# A nanobody at the loops of PTRHD1

The surface this nanobody covers on the putative peptidyl-tRNA hydrolase PTRHD1 consists mainly of two loops. One is rich in proline and aromatic residues, while the other presents glutamine, proline and glutamate. Nearby helices and strands complete the site. All structures and binding effects described here are predicted by computation, and none has been measured.

Target sequence: MHRGVGPAFRVVRKMAASGAEPQVLVQYLVLRKDLSQAPFSWPAGALVAQACHAATAALHTHRDHPHTAAYLQELGRMRKVVLEAPDETTLKELAETLQQKNIDHMLWLEQPENIATCIALRPYPKEEVGQYLKKFRLFK

Starting nanobody: EVQLVESGGGVVQPGGSLRLSCVASRIDYKLYIIAWYRQTPGNQRDWLATIYSKIGPGYADSVKGRFTVSRDNAKNTVYLQMNSLRPEDTALYYCRDLTDDYWGQGTLVTVSS

The predicted pose of the binder on its target:
């Protein structure tokens, strides 16, 4: 009971297939896990302060970037992801990689000790920076 | 180029006290984050305590309440006050700079009758 089908024209309605992901802006941070462990044994508040310093510095330094402006336009919808690095060497190696790839970031140097504690990127779409961050797991 | 120097070790009876000192070989090298360790023959160095510039010190469970770490910034010196000493506290005691990972040569503490 099939009728023949003339030339079929299939319209792909790409507006809906703009299931193109909404561009979600995330501020990524990488915080040293070893600071919470012996021999450093920093309390949680000190670690949180490091992340806050780095994040604030990154947002302020890059405040004129369109991604930062968009990220800050809806303050109740800001997204941050905090990843962990095992030590200062790993953190500094990441900072060097981000610099070489022109990824905007701040490496926080805690004074007076002058030790690196945290990296914060400015807000980015996940896909733009994920390749540089994929080896780091969530800070627990 | 920088060496840490511990001092204040010696022989003491059980229940006694000693205060160890840690200084840098260069007077211009500031001691910001200093950890104390001890080592008995044939064993790894054990972490005891760490003192920082801005936050309170941390202690290993084995020495909490008996050992106190402190600093005198004017003298650029870090101290380990050891009270209620026990024979098992007999060890070589080291300070370590966590900023640049320098160690001292150690000072011997012997707790015996």
């Amino acid at each position: 009971m099939h009728r023949g089908v003339g030339p079929a024209f299939r319209v792909v309605r790409k507006m809906a297939a703009s299931g193109a992901e909404p561009q979600v802006l995330v501020q990524y941070l990488v915080l040293r896990k070893d600071l919470s462990q012996a021999p450093f044994s920093w309390p949680a508040g000190a670690l949180v302060a490091q992340a806050c310093h780095a994040a604030t510095a990154a947002l302020h330094t890059h405040r004129d970037h369109p991604h930062t402006a968009a990220y800050l336009q809806e303050l109740g919808r800001m997204r941050k992801v905090v990843l962990e690095a095992p030590d200062e060497t790993t953190l500094k190696e990441l900072a060097e990689t981000l610099q070489q790839k022109n990824i905007d970031h701040m490496l926080w140097l805690e004074q007076p000790e002058n030790i690196a504690t945290c990296i914060a990127l400015r807000p980015y779409p996940k896909e733009e920076v994920g390749q540089y961050l994929k080896k780091f797991r969530l800070f627990k | 180029e920088v060496q840490l120097v511990e001092s204040g070790g010696g022989v003491v009876q059980p229940g006694g006290s000693l205060r160890l000192s840690c200084v840098a070989s260069r007077i211009d090298y500031k001691l910001y984050i200093i950890a104390w360790y001890r080592q008995t023959p044939g064993n790894q160095r054990d972490w005891l305590a760490t003192i920082y510039s801005k936050i309170g010190p941390g202690y290993a469970d084995s020495v909490k309440g008996r050992f106190t770490v402190s600093r005198d910034n004017a003298k650029n010196t870090v101290y380990l006050q050891m009270n209620s000493l026990r024979p098992e506290d007999t060890a070589l005691y080291y300070c370590r700079d966590l900023t640049d990972d320098y160690w001292g040569q150690g000072t011997l503490v012997t707790v015996s009758s």

Residues are numbered sequentially along each chain, without an antibody numbering scheme. Each design makes one replacement in the parent sequence, meaning the best sequence so far.

## CDR2 and CDR3 against the two loops

Problem: The binder's Tyr52, in CDR2, lies against target Phe40 and Trp42 and hydrogen-bonds to the Phe40 backbone. What does p.Tyr52Ile do?

Solution: The replacement is predicted to be neutral, so the parent sequence stays. Ile52 still touches Trp42, but the Phe40 interactions disappear, as does the contact between binder Ser53 and target Pro112. The tyrosine ring appears dispensable.

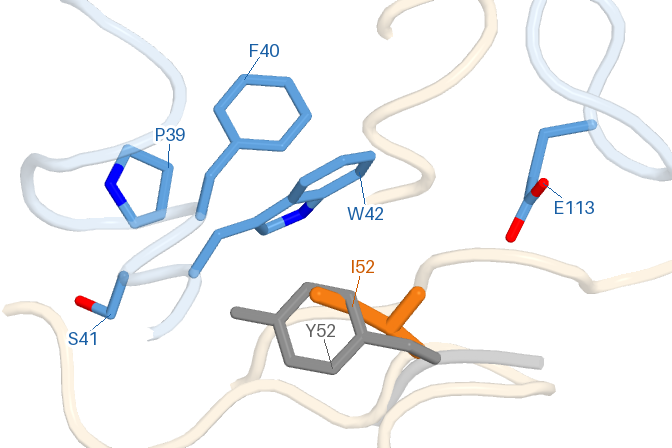
The p.Tyr52Ile site, with the old side chain in gray, the new one in orange, and target residues including Phe40 and Trp42 in blue. Here and below, any dashes link polar atoms that lie close in one sampled model; some don't hold up in repeat predictions, and the text doesn't count them.

Problem: Binder Ser53 rests on target Pro112 and hydrogen-bonds to Glu113. How does p.Ser53Leu fare?

Solution: The modelled interface is about as good as before, and serine is retained. Leu53 keeps the Pro112 contact without the hydrogen bond, suggesting that this bond adds little or that extra nonpolar surface offsets its loss.

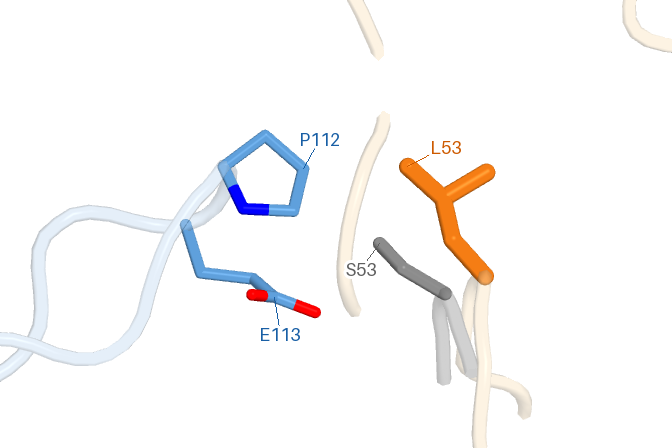
Replacement p.Ser53Leu beside target Pro112 and Glu113.

Problem: In CDR3, binder Leu98 sits against target Pro39 and Phe40. What follows from p.Leu98Phe?

Solution: It is predicted to be strongly deleterious and is discarded. The nanobody cannot be placed reliably, so its new contacts are unknown. A rigid ring may not fit the space that leucine occupies.

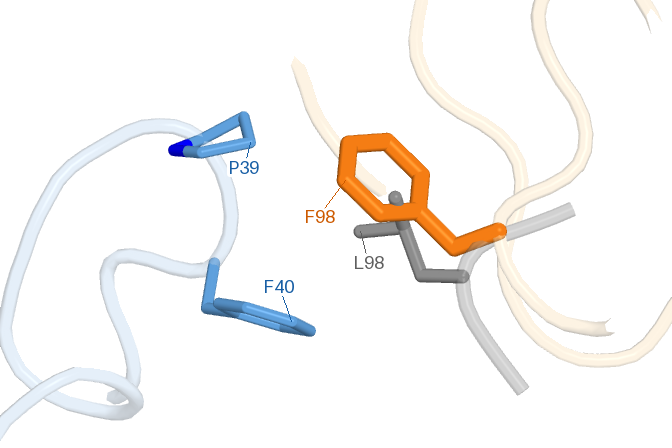
Replacement p.Leu98Phe with target Pro39 and Phe40.

Problem: With p.Leu98Met, a flexible, unbranched side chain replaces the leucine touching target Pro39 and Phe40. What is the effect?

Solution: The modelled interface deteriorates sharply, and Leu98 stays. No dependable arrangement of the complex emerges. Since methionine is also nonpolar, hydrophobicity alone seems insufficient, and leucine's branched shape may matter.

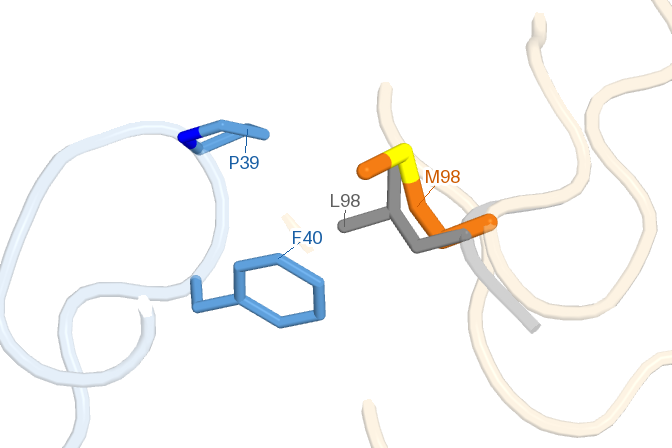
Target Pro39 and Phe40 around p.Leu98Met.

Problem: The replacement p.Ser53Thr adds a methyl group to the binder serine that meets target Pro112 and bonds to Glu113. How does the design respond?

Solution: It is expected to make little difference and is not adopted. Thr53 preserves both interactions, while binder Lys54 loses its contact with Pro112. The added methyl apparently brings no net advantage.

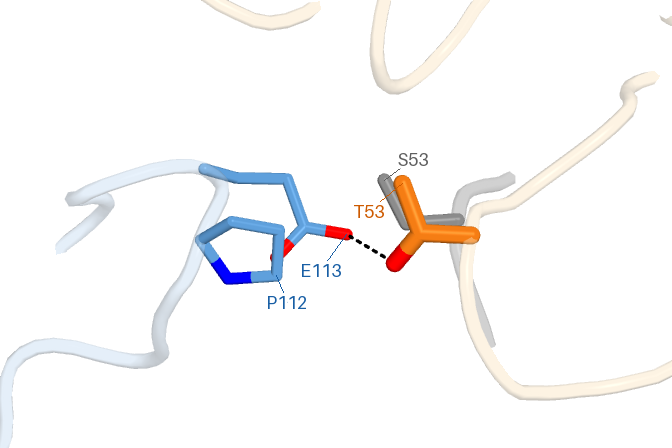
Replacement p.Ser53Thr near target Pro112 and Glu113.

Problem: What happens when p.Leu98Tyr puts a hydroxyl-bearing ring where the binder's leucine meets target Pro39 and Phe40?

Solution: This is expected to hurt greatly, so the parent sequence is unchanged. There is no trustworthy model of the contacts. Together with phenylalanine and methionine, tyrosine points to a site selective for leucine's size and shape.

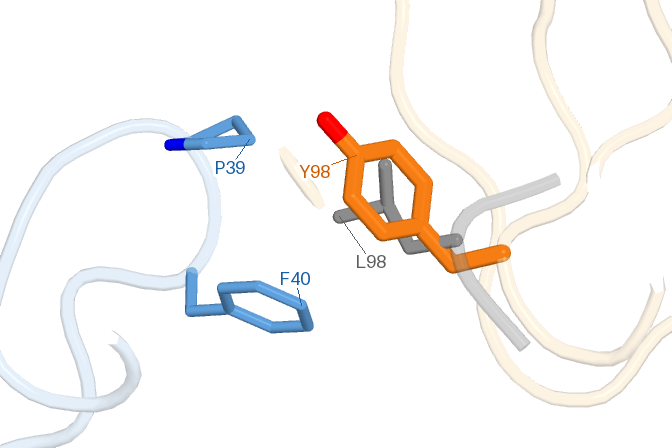
The p.Leu98Tyr site with target Pro39 and Phe40.

## The CDR2 tip and CDR1

Problem: Binder Ile55, in CDR2, contacts target Trp42 and the helical residue Ala46. What comes of shortening it by one carbon with p.Ile55Val?

Solution: The replacement is predicted to be deleterious, and isoleucine is kept. Val55 touches target Pro43 and Ala46 but no longer Trp42. The smaller side chain probably fills this nonpolar patch less completely.

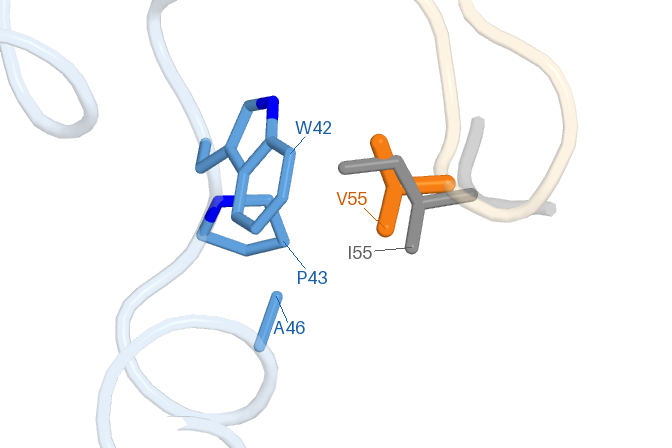
Replacement p.Ile55Val among target Trp42, Pro43 and Ala46.

Problem: In CDR1, binder Tyr32 lies against target Pro112 and Glu113. What does p.Tyr32Ala do?

Solution: The modelled interface deteriorates severely, so Tyr32 remains. The complex is too uncertain for its contacts to be read. Aromatic rings often stack well on proline, and alanine's methyl group probably cannot supply that surface.

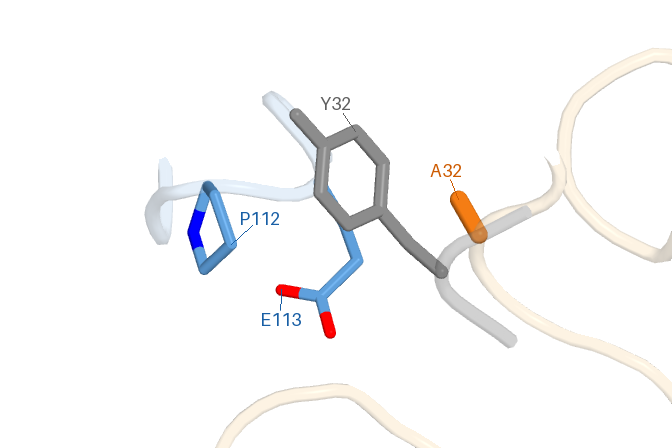
Target Pro112 and Glu113 next to p.Tyr32Ala.

Problem: Binder Lys54, in CDR2, forms a salt bridge with target Glu110, hydrogen-bonds to the Gln111 backbone and touches Pro112. How does p.Lys54Val fare?

Solution: It is expected to hurt and is set aside. The nanobody's placement becomes uncertain. Valine has neither a charge nor a side-chain hydrogen-bond donor, so the loss of lysine's polar interactions is a likely cause.

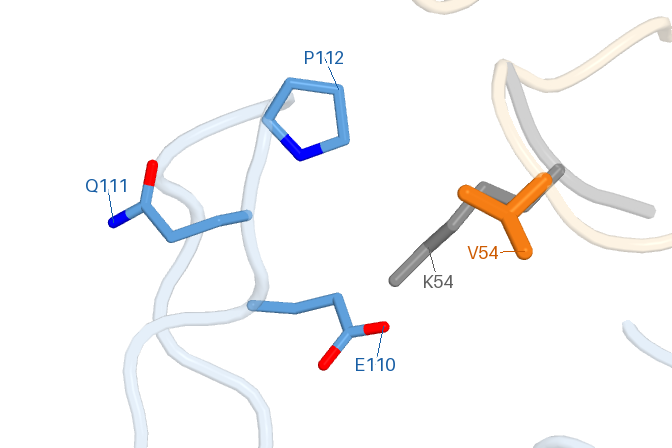
Replacement p.Lys54Val with target Glu110, Gln111 and Pro112.

Problem: Binder Ile33, in CDR1, rests against target Glu113. What is the effect of introducing a positive charge with p.Ile33Arg?

Solution: The effect is predicted to be strongly deleterious, and the design is dropped. No reliable bound structure is available to explain it. Even with a glutamate nearby, arginine may be too long or too costly to bury here.

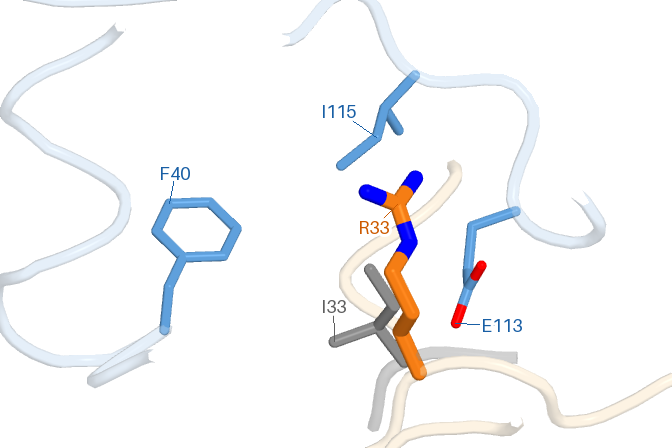
The p.Ile33Arg site with target Phe40, Glu113 and Ile115.

## CDR3 and CDR1 around target Phe40 and Glu113

Problem: Binder Thr99, in CDR3, only grazes target Glu113 and Ile115. What follows from p.Thr99Ala?

Solution: The modelled interface improves, and this design becomes the parent sequence. Ala99 makes only marginal contact with target Glu88, Glu113 and Ile115, but binder Ile33 now reaches target Phe40. The benefit may be indirect, with a smaller residue letting neighbouring surfaces settle together.

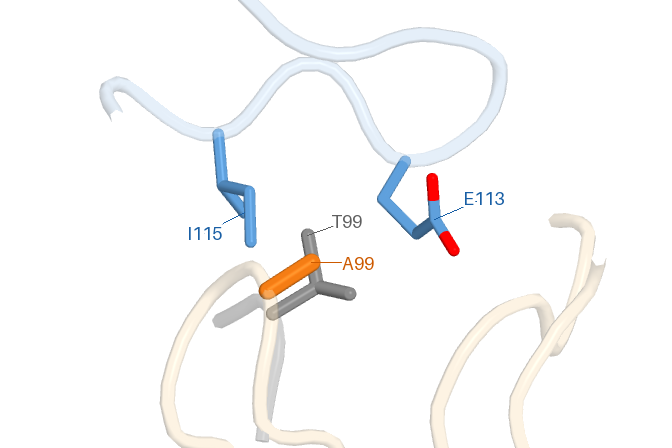
Replacement p.Thr99Ala near target Glu113 and Ile115.

Problem: Binder Leu98 still contacts target Pro39 and Phe40, now with Ala99 as its neighbour. How does p.Leu98Met behave in this setting?

Solution: Once again it is expected to hurt badly, and leucine stays. The complex cannot be modelled with confidence. The apparent preference for leucine's shape holds with either threonine or alanine beside it.

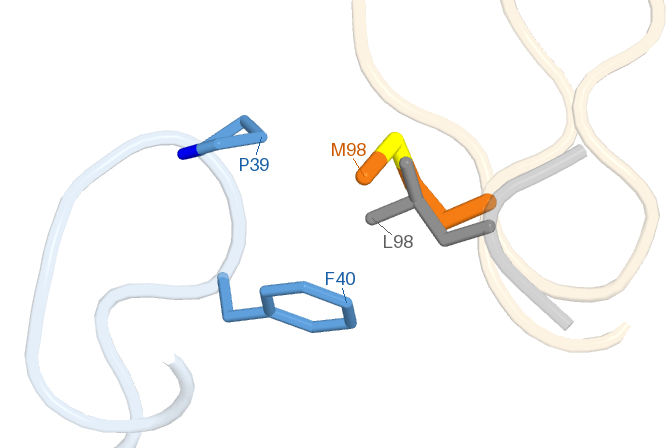
Replacement p.Leu98Met beside target Pro39 and Phe40.

Problem: In the parent sequence, binder Ile33 touches target Phe40 and Glu113. What does moving its branch point with p.Ile33Leu do?

Solution: It is predicted to be beneficial and is carried forward with Ala99. Leu33 touches the same two residues, while binder Ile55 loses its contact with target Trp42. These contacts do not explain the gain, though leucine may fit the space more comfortably.

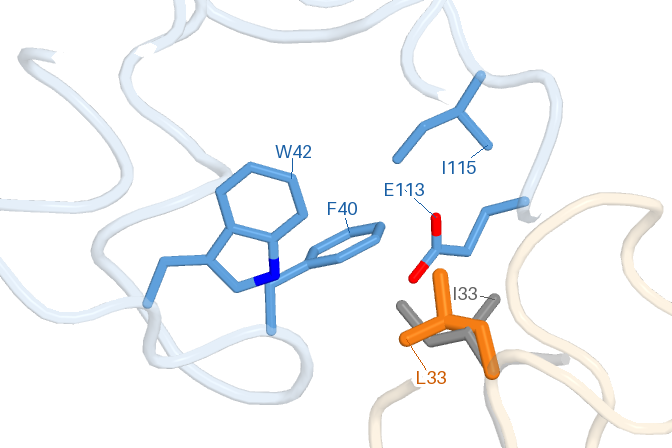
The p.Ile33Leu site with target Phe40, Trp42, Glu113 and Ile115.

## CDR2 and its polar contacts

Problem: Binder Ser53 continues to touch target Pro112 and hydrogen-bond to Glu113. What is the result of p.Ser53Val?

Solution: The replacement is predicted to be neutral, leaving the parent sequence as it is. Val53 lies against both target residues without the hydrogen bond. As with leucine and threonine, the result suggests a tolerant position.

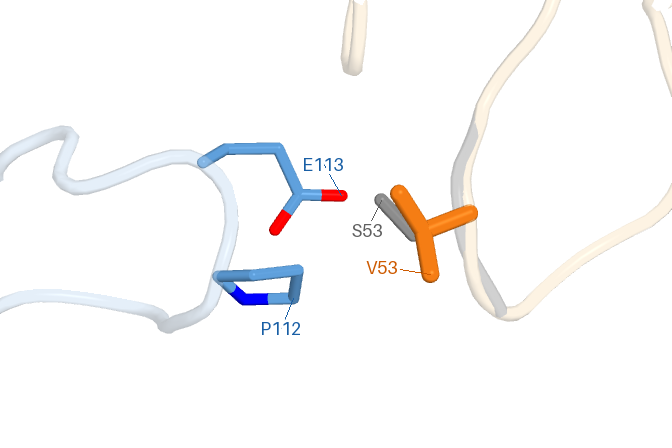
Target Pro112 and Glu113 beside p.Ser53Val.

Problem: Binder Tyr52 contacts target Phe40 and Trp42 and bonds to the Phe40 backbone. How does p.Tyr52Arg fare?

Solution: It is expected to help, and it joins Leu33 and Ala99 in the parent sequence. Arg52 gives up the ring contacts but hydrogen-bonds to the backbones of target Phe40 and Ser41. Binder Ile55 gains contact with target Trp42 and Ala46, while binder Ser53 loses a hydrogen bond to target Glu113. Arginine's several donors suit backbone carbonyls, which may explain the gain together with the closer fit of Ile55.

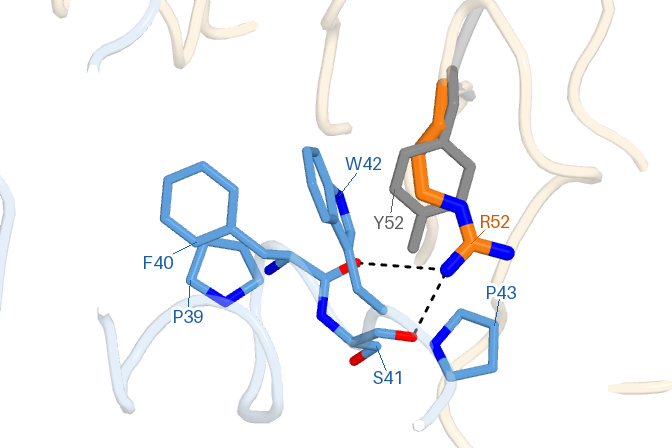
Replacement p.Tyr52Arg along target Pro39, Phe40, Ser41, Trp42 and Pro43.

## The whole interface

The best design combines p.Ile33Leu, p.Tyr52Arg and p.Thr99Ala. It is predicted to be far better than the starting nanobody, and its interface is modelled with confidence.

Final nanobody: EVQLVESGGGVVQPGGSLRLSCVASRIDYKLYLIAWYRQTPGNQRDWLATIRSKIGPGYADSVKGRFTVSRDNAKNTVYLQMNSLRPEDTALYYCRDLADDYWGQGTLVTVSS

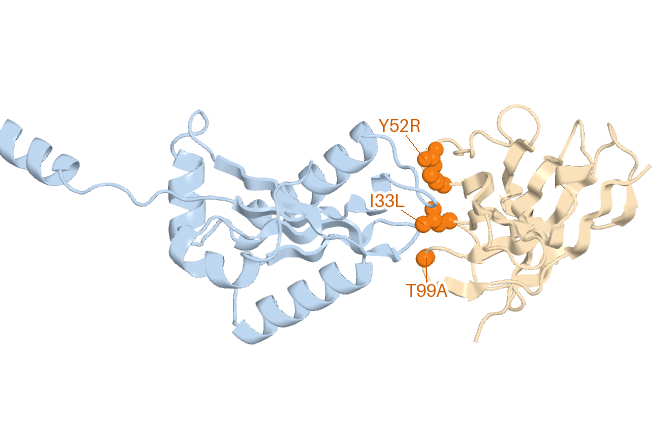
The final complex, with the target in pale blue, the binder in pale orange and the side chains that differ from the start as orange spheres.

Along the target's aromatic loop, the predictions favor well-fitted nonpolar side chains combined with hydrogen bonds to the backbone. Binder Leu98 covers target Pro39 and Phe40, binder Ile55 covers target Trp42, Pro43 and Ala46, and binder Arg52 engages the loop's backbone. In the binder's framework, Trp47 touches target Ala38 and Pro39, and Thr50 bonds to the Pro39 backbone, although no design tests either position.

At the other loop, the predictions favor binder Tyr32 against target Pro112 and a positive Lys54 paired with target Glu110. The binder's aliphatic Leu33 spans the two loops, a small alanine is preferred to threonine at position 99, and position 53 accepts serine, threonine, valine or leucine about equally. The binder replacements to avoid, according to the models, are phenylalanine, tyrosine or methionine at 98, arginine at 33, alanine at 32, and valine at 54 or 55.